# Mutating a minibinder against a Streptomyces capoamus M1 peptidase

The target was a sequence from the peptidase M1 membrane alanine aminopeptidase domain-containing protein of Streptomyces capoamus.

Target sequence: MVHELSHQWFGDSVTPRSWSDVWLNEGHATWYEELYAEETAHRPMEERMKAAYGASDRWREAGGPPARPKPPVPGQKISIFRPNIYDGAALALYALRQEIGRPAFERLERIWVQEHRDTTATTGDFVRLASAVAGRDLRGFLTAWLYGEKTPPMPGHPDWKPQPPPRTAPLTARR

Starting minibinder: MPEYSLPALILYFGLQGRLGIRVSKEELDAYARAGPAFTPAQIVELARELKASGMSEDEIKAEVRRRIREARRAAQ

Predicted starting complex, target first:
Amino acid sequence: MVHELSHQWFGDSVTPRSWSDVWLNEGHATWYEELYAEETAHRPMEERMKAAYGASDRWREAGGPPARPKPPVPGQKISIFRPNIYDGAALALYALRQEIGRPAFERLERIWVQEHRDTTATTGDFVRLASAVAGRDLRGFLTAWLYGEKTPPMPGHPDWKPQPPPRTAPLTARR
Amino acid sequence: MPEYSLPALILYFGLQGRLGIRVSKEELDAYARAGPAFTPAQIVELARELKASGMSEDEIKAEVRRRIREARRAAQ
């Protein structure tokens, strides 16, 4: 049995069909919050994404890749905060924009919202649409970002490096 | 040309994506125009609290509309 907070954020309110598809909505929610902050408060998205890139291997190790999250541990409160599904998924969307360019990414996002607003959508649906919009097969690229145990190289930022995990207590013990 | 404004996209992914509250495009556009006193993030947070308190989708939307009317009235 997951805690009430986990029930509100992950189990009952997001997707009853598949835990592996939770990243779609949570990642997009995080993405648009970051974009809004950049547009209205001059908080650079690139700086925040660089920080997220540095943490991404740690998030994958602790909680799993964005589209293959580890299940909640019964009785633990750590399920309320899952950066692999939120920040890690937003980072994957940033990587996609870097890979296909802003015009194609904006077309993808417009079509995605228009065509899936009243339906249950899957990771496969998103990958198929992204490939169609980009005019090339993105399955390998997106599989690496969404399911990979290690963070892929960031397009356009070869100098970005994952940071090593902390030497001390696990991430959840520090919250 | 753009089908959804940036505030409307925040509202869509916050209300429908995260909270499971179905919203029409007309509702999203109306909520996006609530004004600076009632931002998209504040609307999503209100909806989250109301849902956690046990309100139905229709009750949540009615409260959001009421708060938007109050914000507009205060701003003249």

The structures and binding outcomes described here all came from computational prediction, and none was measured.

Round 1. L9->F in the binder was a predicted regression from the template, the best design so far and initially the starting sequence. In helix 1, L9 had rested against target Y32 and V113. Phenylalanine kept both and reached target E109 and R110, while binder Q16 came to lie against target R117. The added contacts did not explain the decline, and leucine stayed.

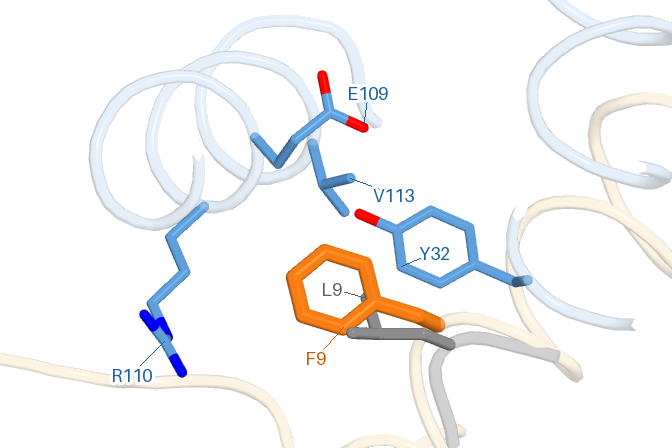
L9->F, with the old side chain in gray, the new one in orange and target Y32, E109, R110 and V113 in blue. Here and below, any dashes link polar atoms that lie close in one sampled model; the text goes by what most predictions agree on, which may be fewer bonds.

Round 2. Against the target, the G17->Y + K51->Y form was predicted to perform far worse than the template, and it could not be placed reliably. The backbone of G17, in helix 1, had hydrogen-bonded to target N25, whereas K51, in helix 3, had no lasting contact. A large ring may not fit where glycine approached so closely, although neither mutation was tested alone.

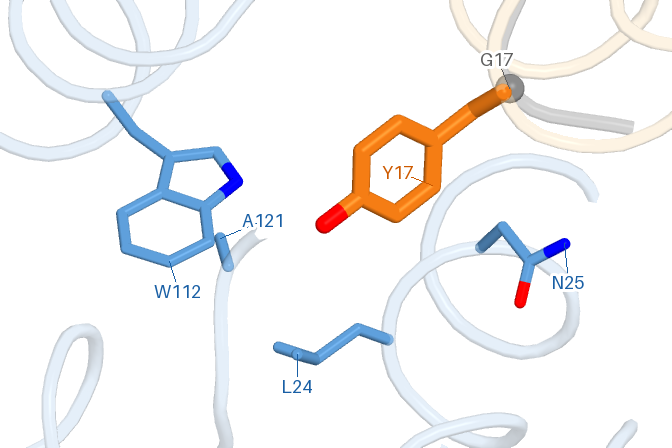
G17->Y near target L24, N25, W112 and A121.

Round 3. I10->N, when placed in the template, favorably shifted predicted binding. I10, in helix 1, had leaned on target Y32 and Y36. Asparagine kept only the Y32 contact, and binder Q16 gained a hydrogen bond to target D118. Removing a side chain branched at its beta carbon, next to the backbone, may have let the helix settle better. N10 was carried forward.

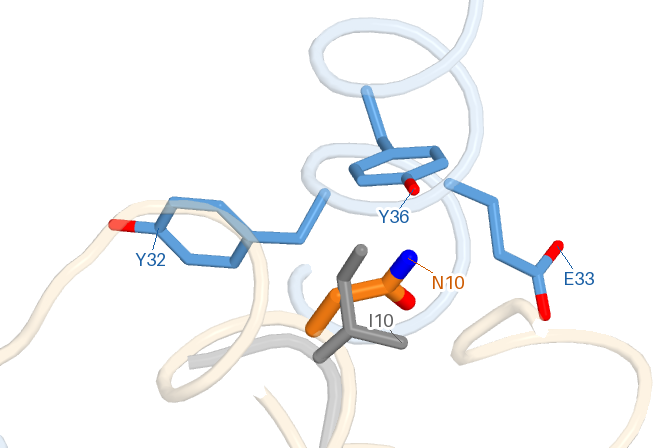
I10->N beside target Y32, E33 and Y36.

Round 4. L9->R + Y12->L + F13->M was a large computed regression from the template, with no dependable binding mode. All three original helix 1 residues had touched target V113. Y12 had also engaged target R117, and F13 had covered target H28, A29 and Y32. Adding a charge and removing two rings probably spoiled this largely nonpolar face, and the set was dropped.

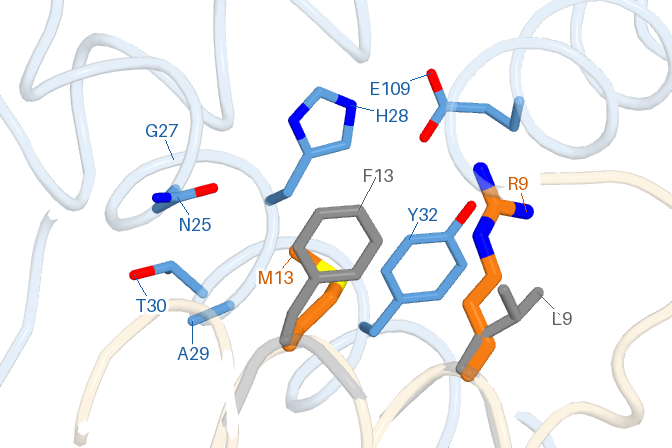
F13->M and L9->R, overlaid on the earlier pose, with target H28, A29, Y32 and E109.

Round 5. The L9->V + K25->S form was expected to bind far worse than the template, and its position on the target was uncertain. Valine is shorter than leucine and less suited to a helix, so it may have bridged target Y32 and V113 poorly. Binder K25, in helix 2, had only grazed target R117, but its share in the loss could not be excluded.

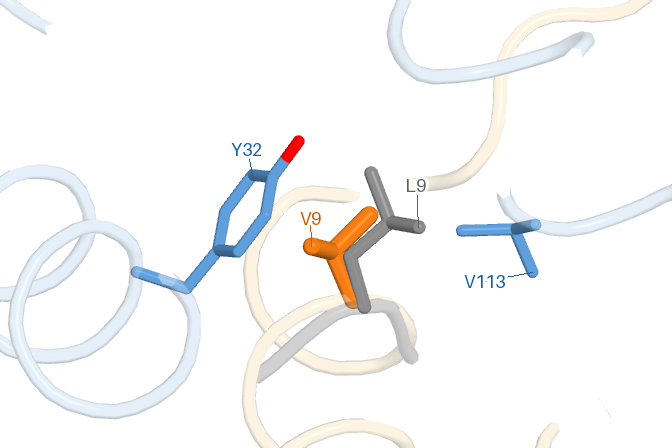
L9->V, overlaid on the earlier pose, with target Y32 and V113.

Round 6. P7->Y, when placed in the template, unfavorably shifted modelled binding. P7, early in helix 1, had just brushed target Y36. Tyrosine made fuller contact there, but the binder moved and its Q16 lost the hydrogen bond to target D118. Making room for the ring may have cost more than it contributed, and proline was retained.

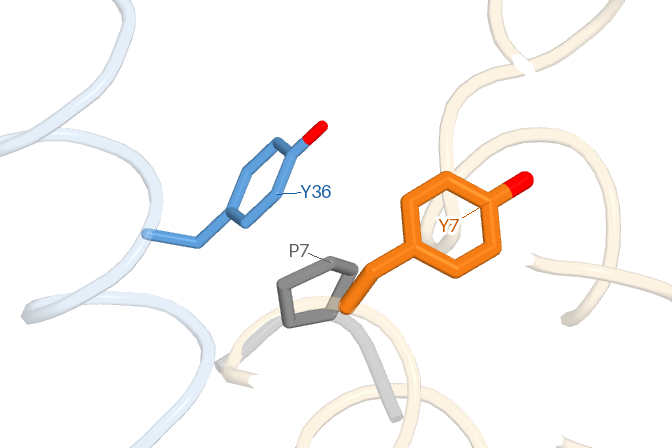
P7->Y next to target Y36.

Round 7. L9->M + A30->E was a predicted improvement on the template. Methionine preserved leucine's contacts with target Y32 and V113 and extended to target E109. Binder position 30, in helix 2, had no regular target contact before or after. A good fit of the slim, flexible methionine was a plausible explanation, though the mutations were not separated. Both entered the template.

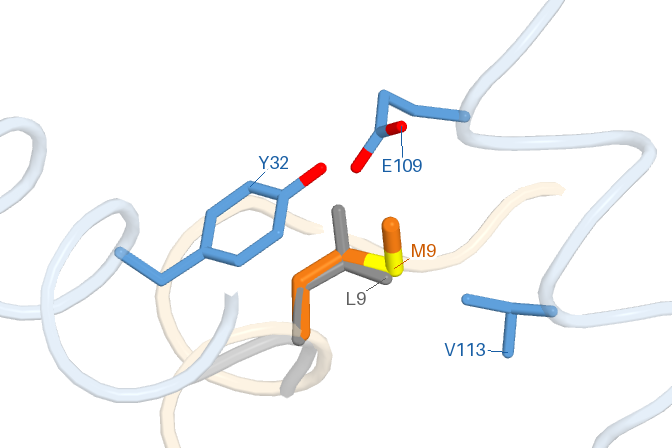
L9->M with target Y32, E109 and V113.

Round 8. Against the target, the N10->L + G14->M + F38->M form was computed to perform better than the template. In helix 1, L10 added target E33 and Y36 to the existing Y32 contact, and M14 lay against target A29 and E33, where glycine had hardly reached A29. Binder loop position 38 still made no consistent contact.

Elsewhere, binder Y4 gained packing with target R110 and a hydrogen bond to target Q114. Binder E3 stopped packing against that arginine, and binder R18 lost hydrogen bonds to target T30 and the target E26 backbone. Fuller nonpolar packing probably outweighed these losses, and all three mutations were carried forward.

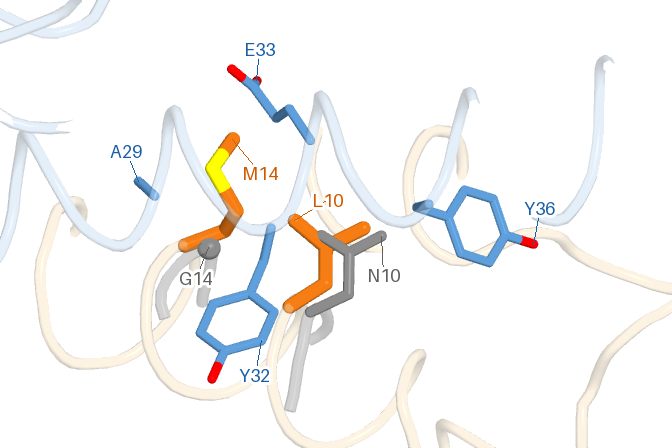
N10->L and G14->M with target A29, Y32, E33 and Y36.

Round 9. Y4->Q + F13->Q + K25->R, when placed in the template, sharply weakened predicted binding. In the binder's opening loop, Q4 still touched target R110 but lacked tyrosine's packing with target V113 and Q114 and its hydrogen bonds to target Q114 and R117. Q13 kept target H28 and Y32 while losing A29, W112 and V113. Binder position 25 remained marginal, so the lost rings were the likely cause.

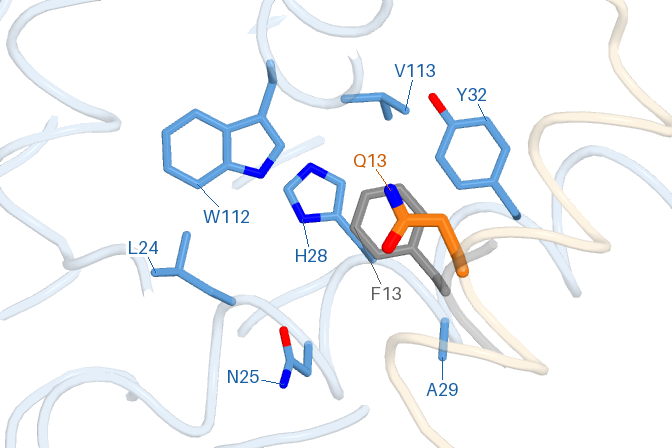
F13->Q among target H28, A29, Y32, W112 and V113.

Round 10. M9->H + Y12->A + P40->A was a large predicted regression from the template and yielded no trustworthy complex. M9 had spanned target Y32, E109 and V113. Y12 had covered target V113 and R117 and hydrogen-bonded to the target H116 backbone, while P40, in helix 3, had met target Y36. Any of the three replacements could have removed useful packing.

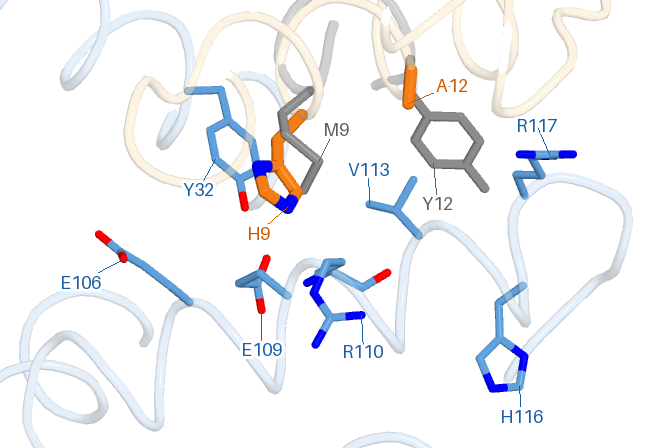
M9->H and Y12->A with target Y32, E109, V113, H116 and R117.

Round 11. The R18->W + R48->H form was modelled as binding far worse than the template. In helix 1, tryptophan traded the salt bridge between R18 and target E26 for contact with target L5. H48, in helix 3, skimmed target L5 and Q8, where arginine had no stable partner. Binder Y4 also lost its bond to target Q114. The new contacts apparently could not replace these polar interactions.

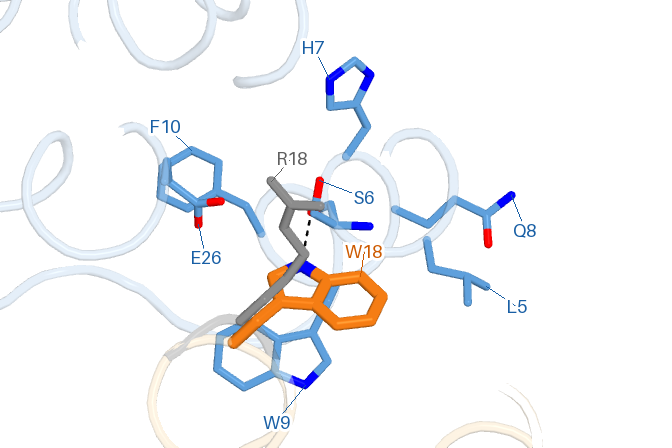
R18->W near target L5, Q8, W9 and E26.

Round 12. M9->L + L10->I, which returned two starting residues to the template, shifted expected binding very unfavorably. Position 9 lost target E109 and position 10 lost target E33. Binder E3 replaced Y4 against target R110, and the Y4 bond to target Q114 disappeared. This supported the value of M9 and L10 as a pair, perhaps because they seated both the helix and the preceding loop.

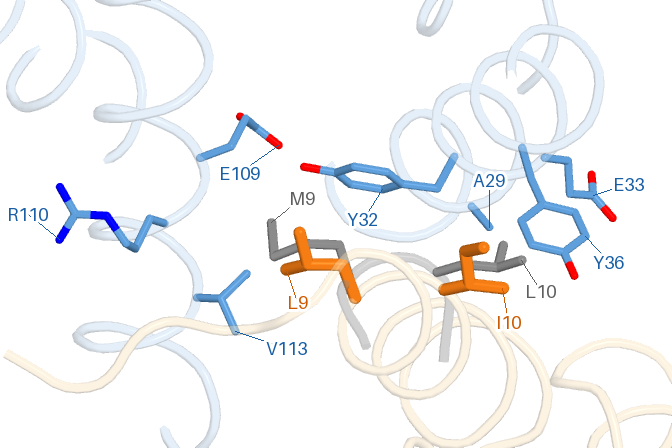
M9->L and L10->I with target Y32, E33, Y36, E109 and V113.

Round 13. M1->L + Y12->L + V23->F was a computed regression from the template. Binder position 1 stayed peripheral. L12 still touched target V113 and R117 but lacked tyrosine's bond to the target H116 backbone, and binder Y4 lost its hold on target R110 and Q114. New hydrogen bonds joined binder Q16 and the backbone of loop residue F23 to target R117, and the binder F13 backbone to target N25, but apparently did not compensate.

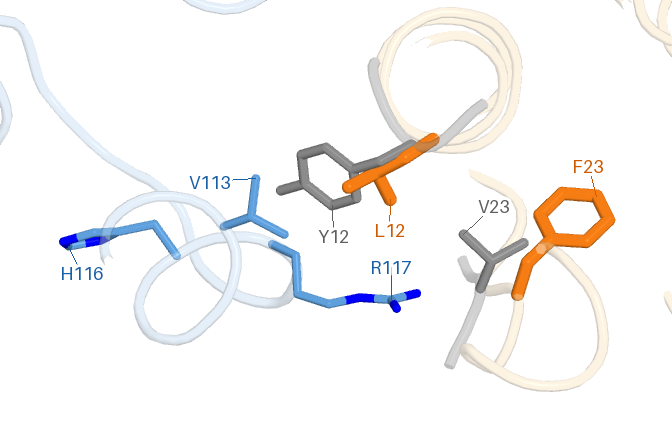
Y12->L and V23->F with target V113, H116 and R117.

Round 14. Against the target, the Y4->L + R18->V + V23->W form was predicted to perform far worse than the template, and no clear docking emerged. Leucine lacked the hydroxyl-bearing ring that Y4 had presented to target Q114 and R117, and valine had no charge to pair with target E26. Tryptophan added bulk where V23 had lightly touched target R117. Their separate effects remained unknown.

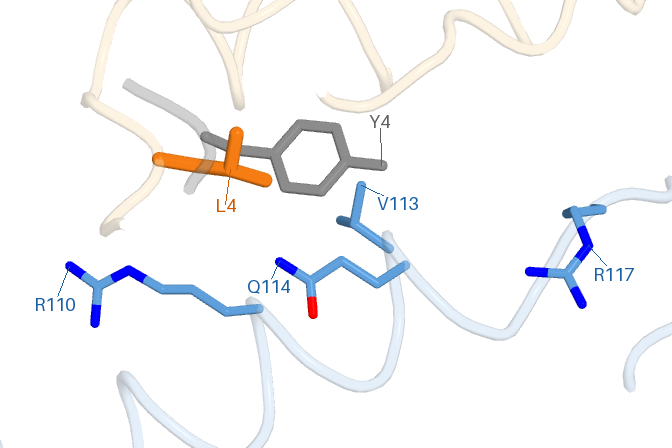
Y4->L with target R110, V113, Q114 and R117.

Round 15. L10->V + L19->I, when placed in the template, greatly weakened computed binding. V10 kept target Y32 and Y36 but not E33, and binder Y4 lost its target R110 packing and Q114 bond. Binder R18 regained a bond to the target E26 backbone. Position 19, in helix 1, had no persistent contact either way, which pointed to the short, beta-branched valine without ruling out an effect of I19 on the fold.

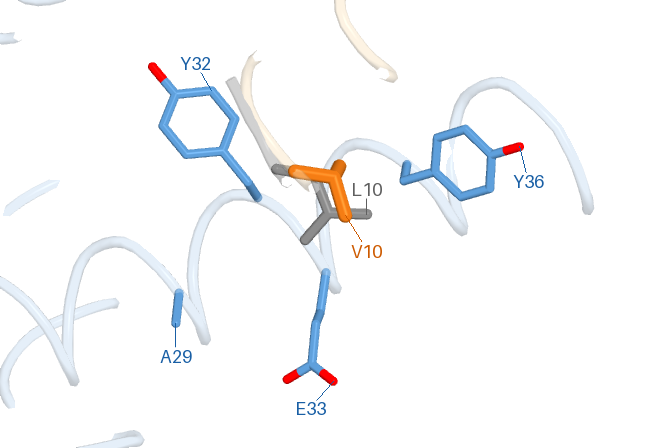
L10->V with target A29, Y32, E33 and Y36.

Round 16. M9->P was a large modelled regression from the template. Proline retained target Y32 but gave up E109 and V113. Binder Y4 also lost its packing with target R110 and V113 and its bond to target Q114. Proline is short and cannot donate a backbone hydrogen bond, so it probably left a gap and distorted helix 1.

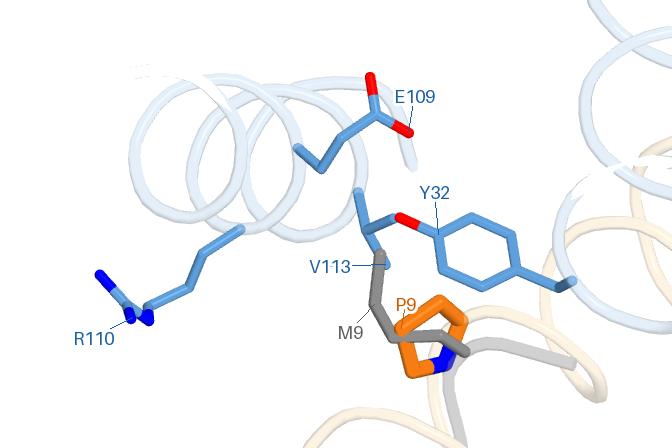
M9->P with target Y32, E109, R110 and V113.

Round 17. The P7->Q + M9->W + F13->M form was expected to bind far worse than the template, and its placement was unresolved. P7 had made only slight contact with target Y36. Tryptophan may have been too bulky between target Y32 and V113, and methionine may have underfilled the site of F13 beside target H28, A29 and W112. No single cause could be assigned.

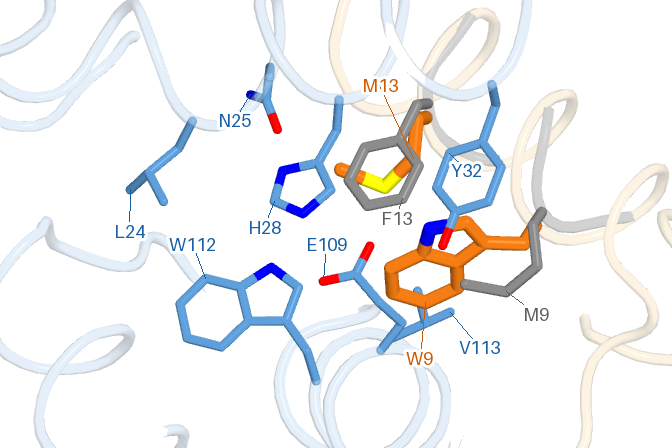
F13->M and M9->W, overlaid on the earlier pose, with target H28, Y32, E109, W112 and V113.

Round 18. L10->I + R48->Q, when placed in the template, shifted predicted binding very unfavorably. Isoleucine touched target Y32, E33 and Y36 just as leucine had, and binder position 48 had no sustained contact in either form. The local contacts thus explained little, but binder Y4 again disengaged from target R110 and Q114. Beta branching may have changed how the helix sat, although Q48 could also have contributed.

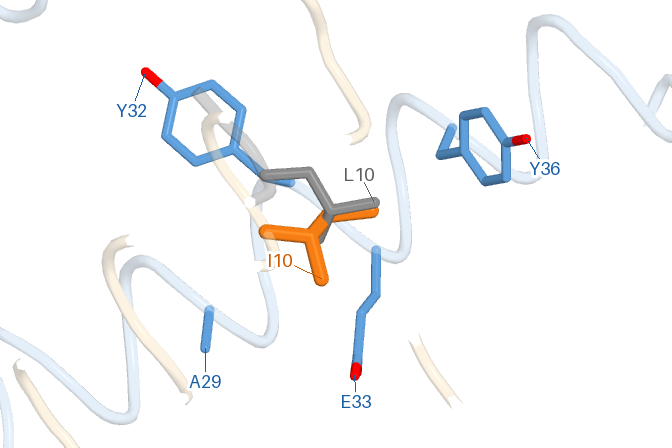
L10->I with target A29, Y32, E33 and Y36.

The best design overall was the template from round 8, carrying L9->M + I10->L + G14->M + A30->E + F38->M. It was predicted to bind far better than the start, with a confidently modelled interface.

Final design: MPEYSLPAMLLYFMLQGRLGIRVSKEELDEYARAGPAMTPAQIVELARELKASGMSEDEIKAEVRRRIREARRAAQ

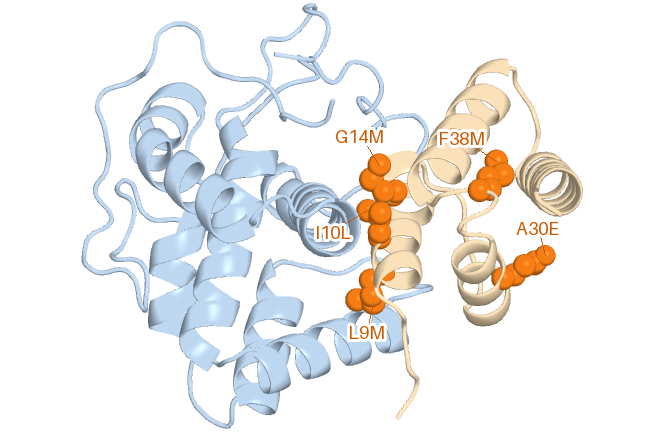
The whole final complex, with the target in pale blue, the binder in pale orange and side chains that differ from the start as orange spheres.

For this target, the predictions favored a nonpolar face on binder helix 1, laid across target Y32 and V113. Flexible methionine suited position 9, leucine suited position 10, and M14 extended the face over target A29 and E33. Binder L6, never varied, covered target Y32, L35, Y36 and E39. The favored design kept aromatic rings at Y4, Y12 and F13, with the tyrosines also supplying hydrogen bonds, along with a small G17 beside target N25 and a positive R18 opposite target E26. Most of these preferences rested on combined mutations, and binder E30 and M38 had no demonstrated role of their own.

The predictions disfavored variants with rings, proline, valine or arginine at binder position 9, beta branching at 10, tyrosine at 7 or 17, or replacements for the interface aromatics or R18. Extra contacts alone did not ensure better predicted binding, and several weaker variants lost the bond from binder Y4 to target Q114 even though Y4 itself was unchanged.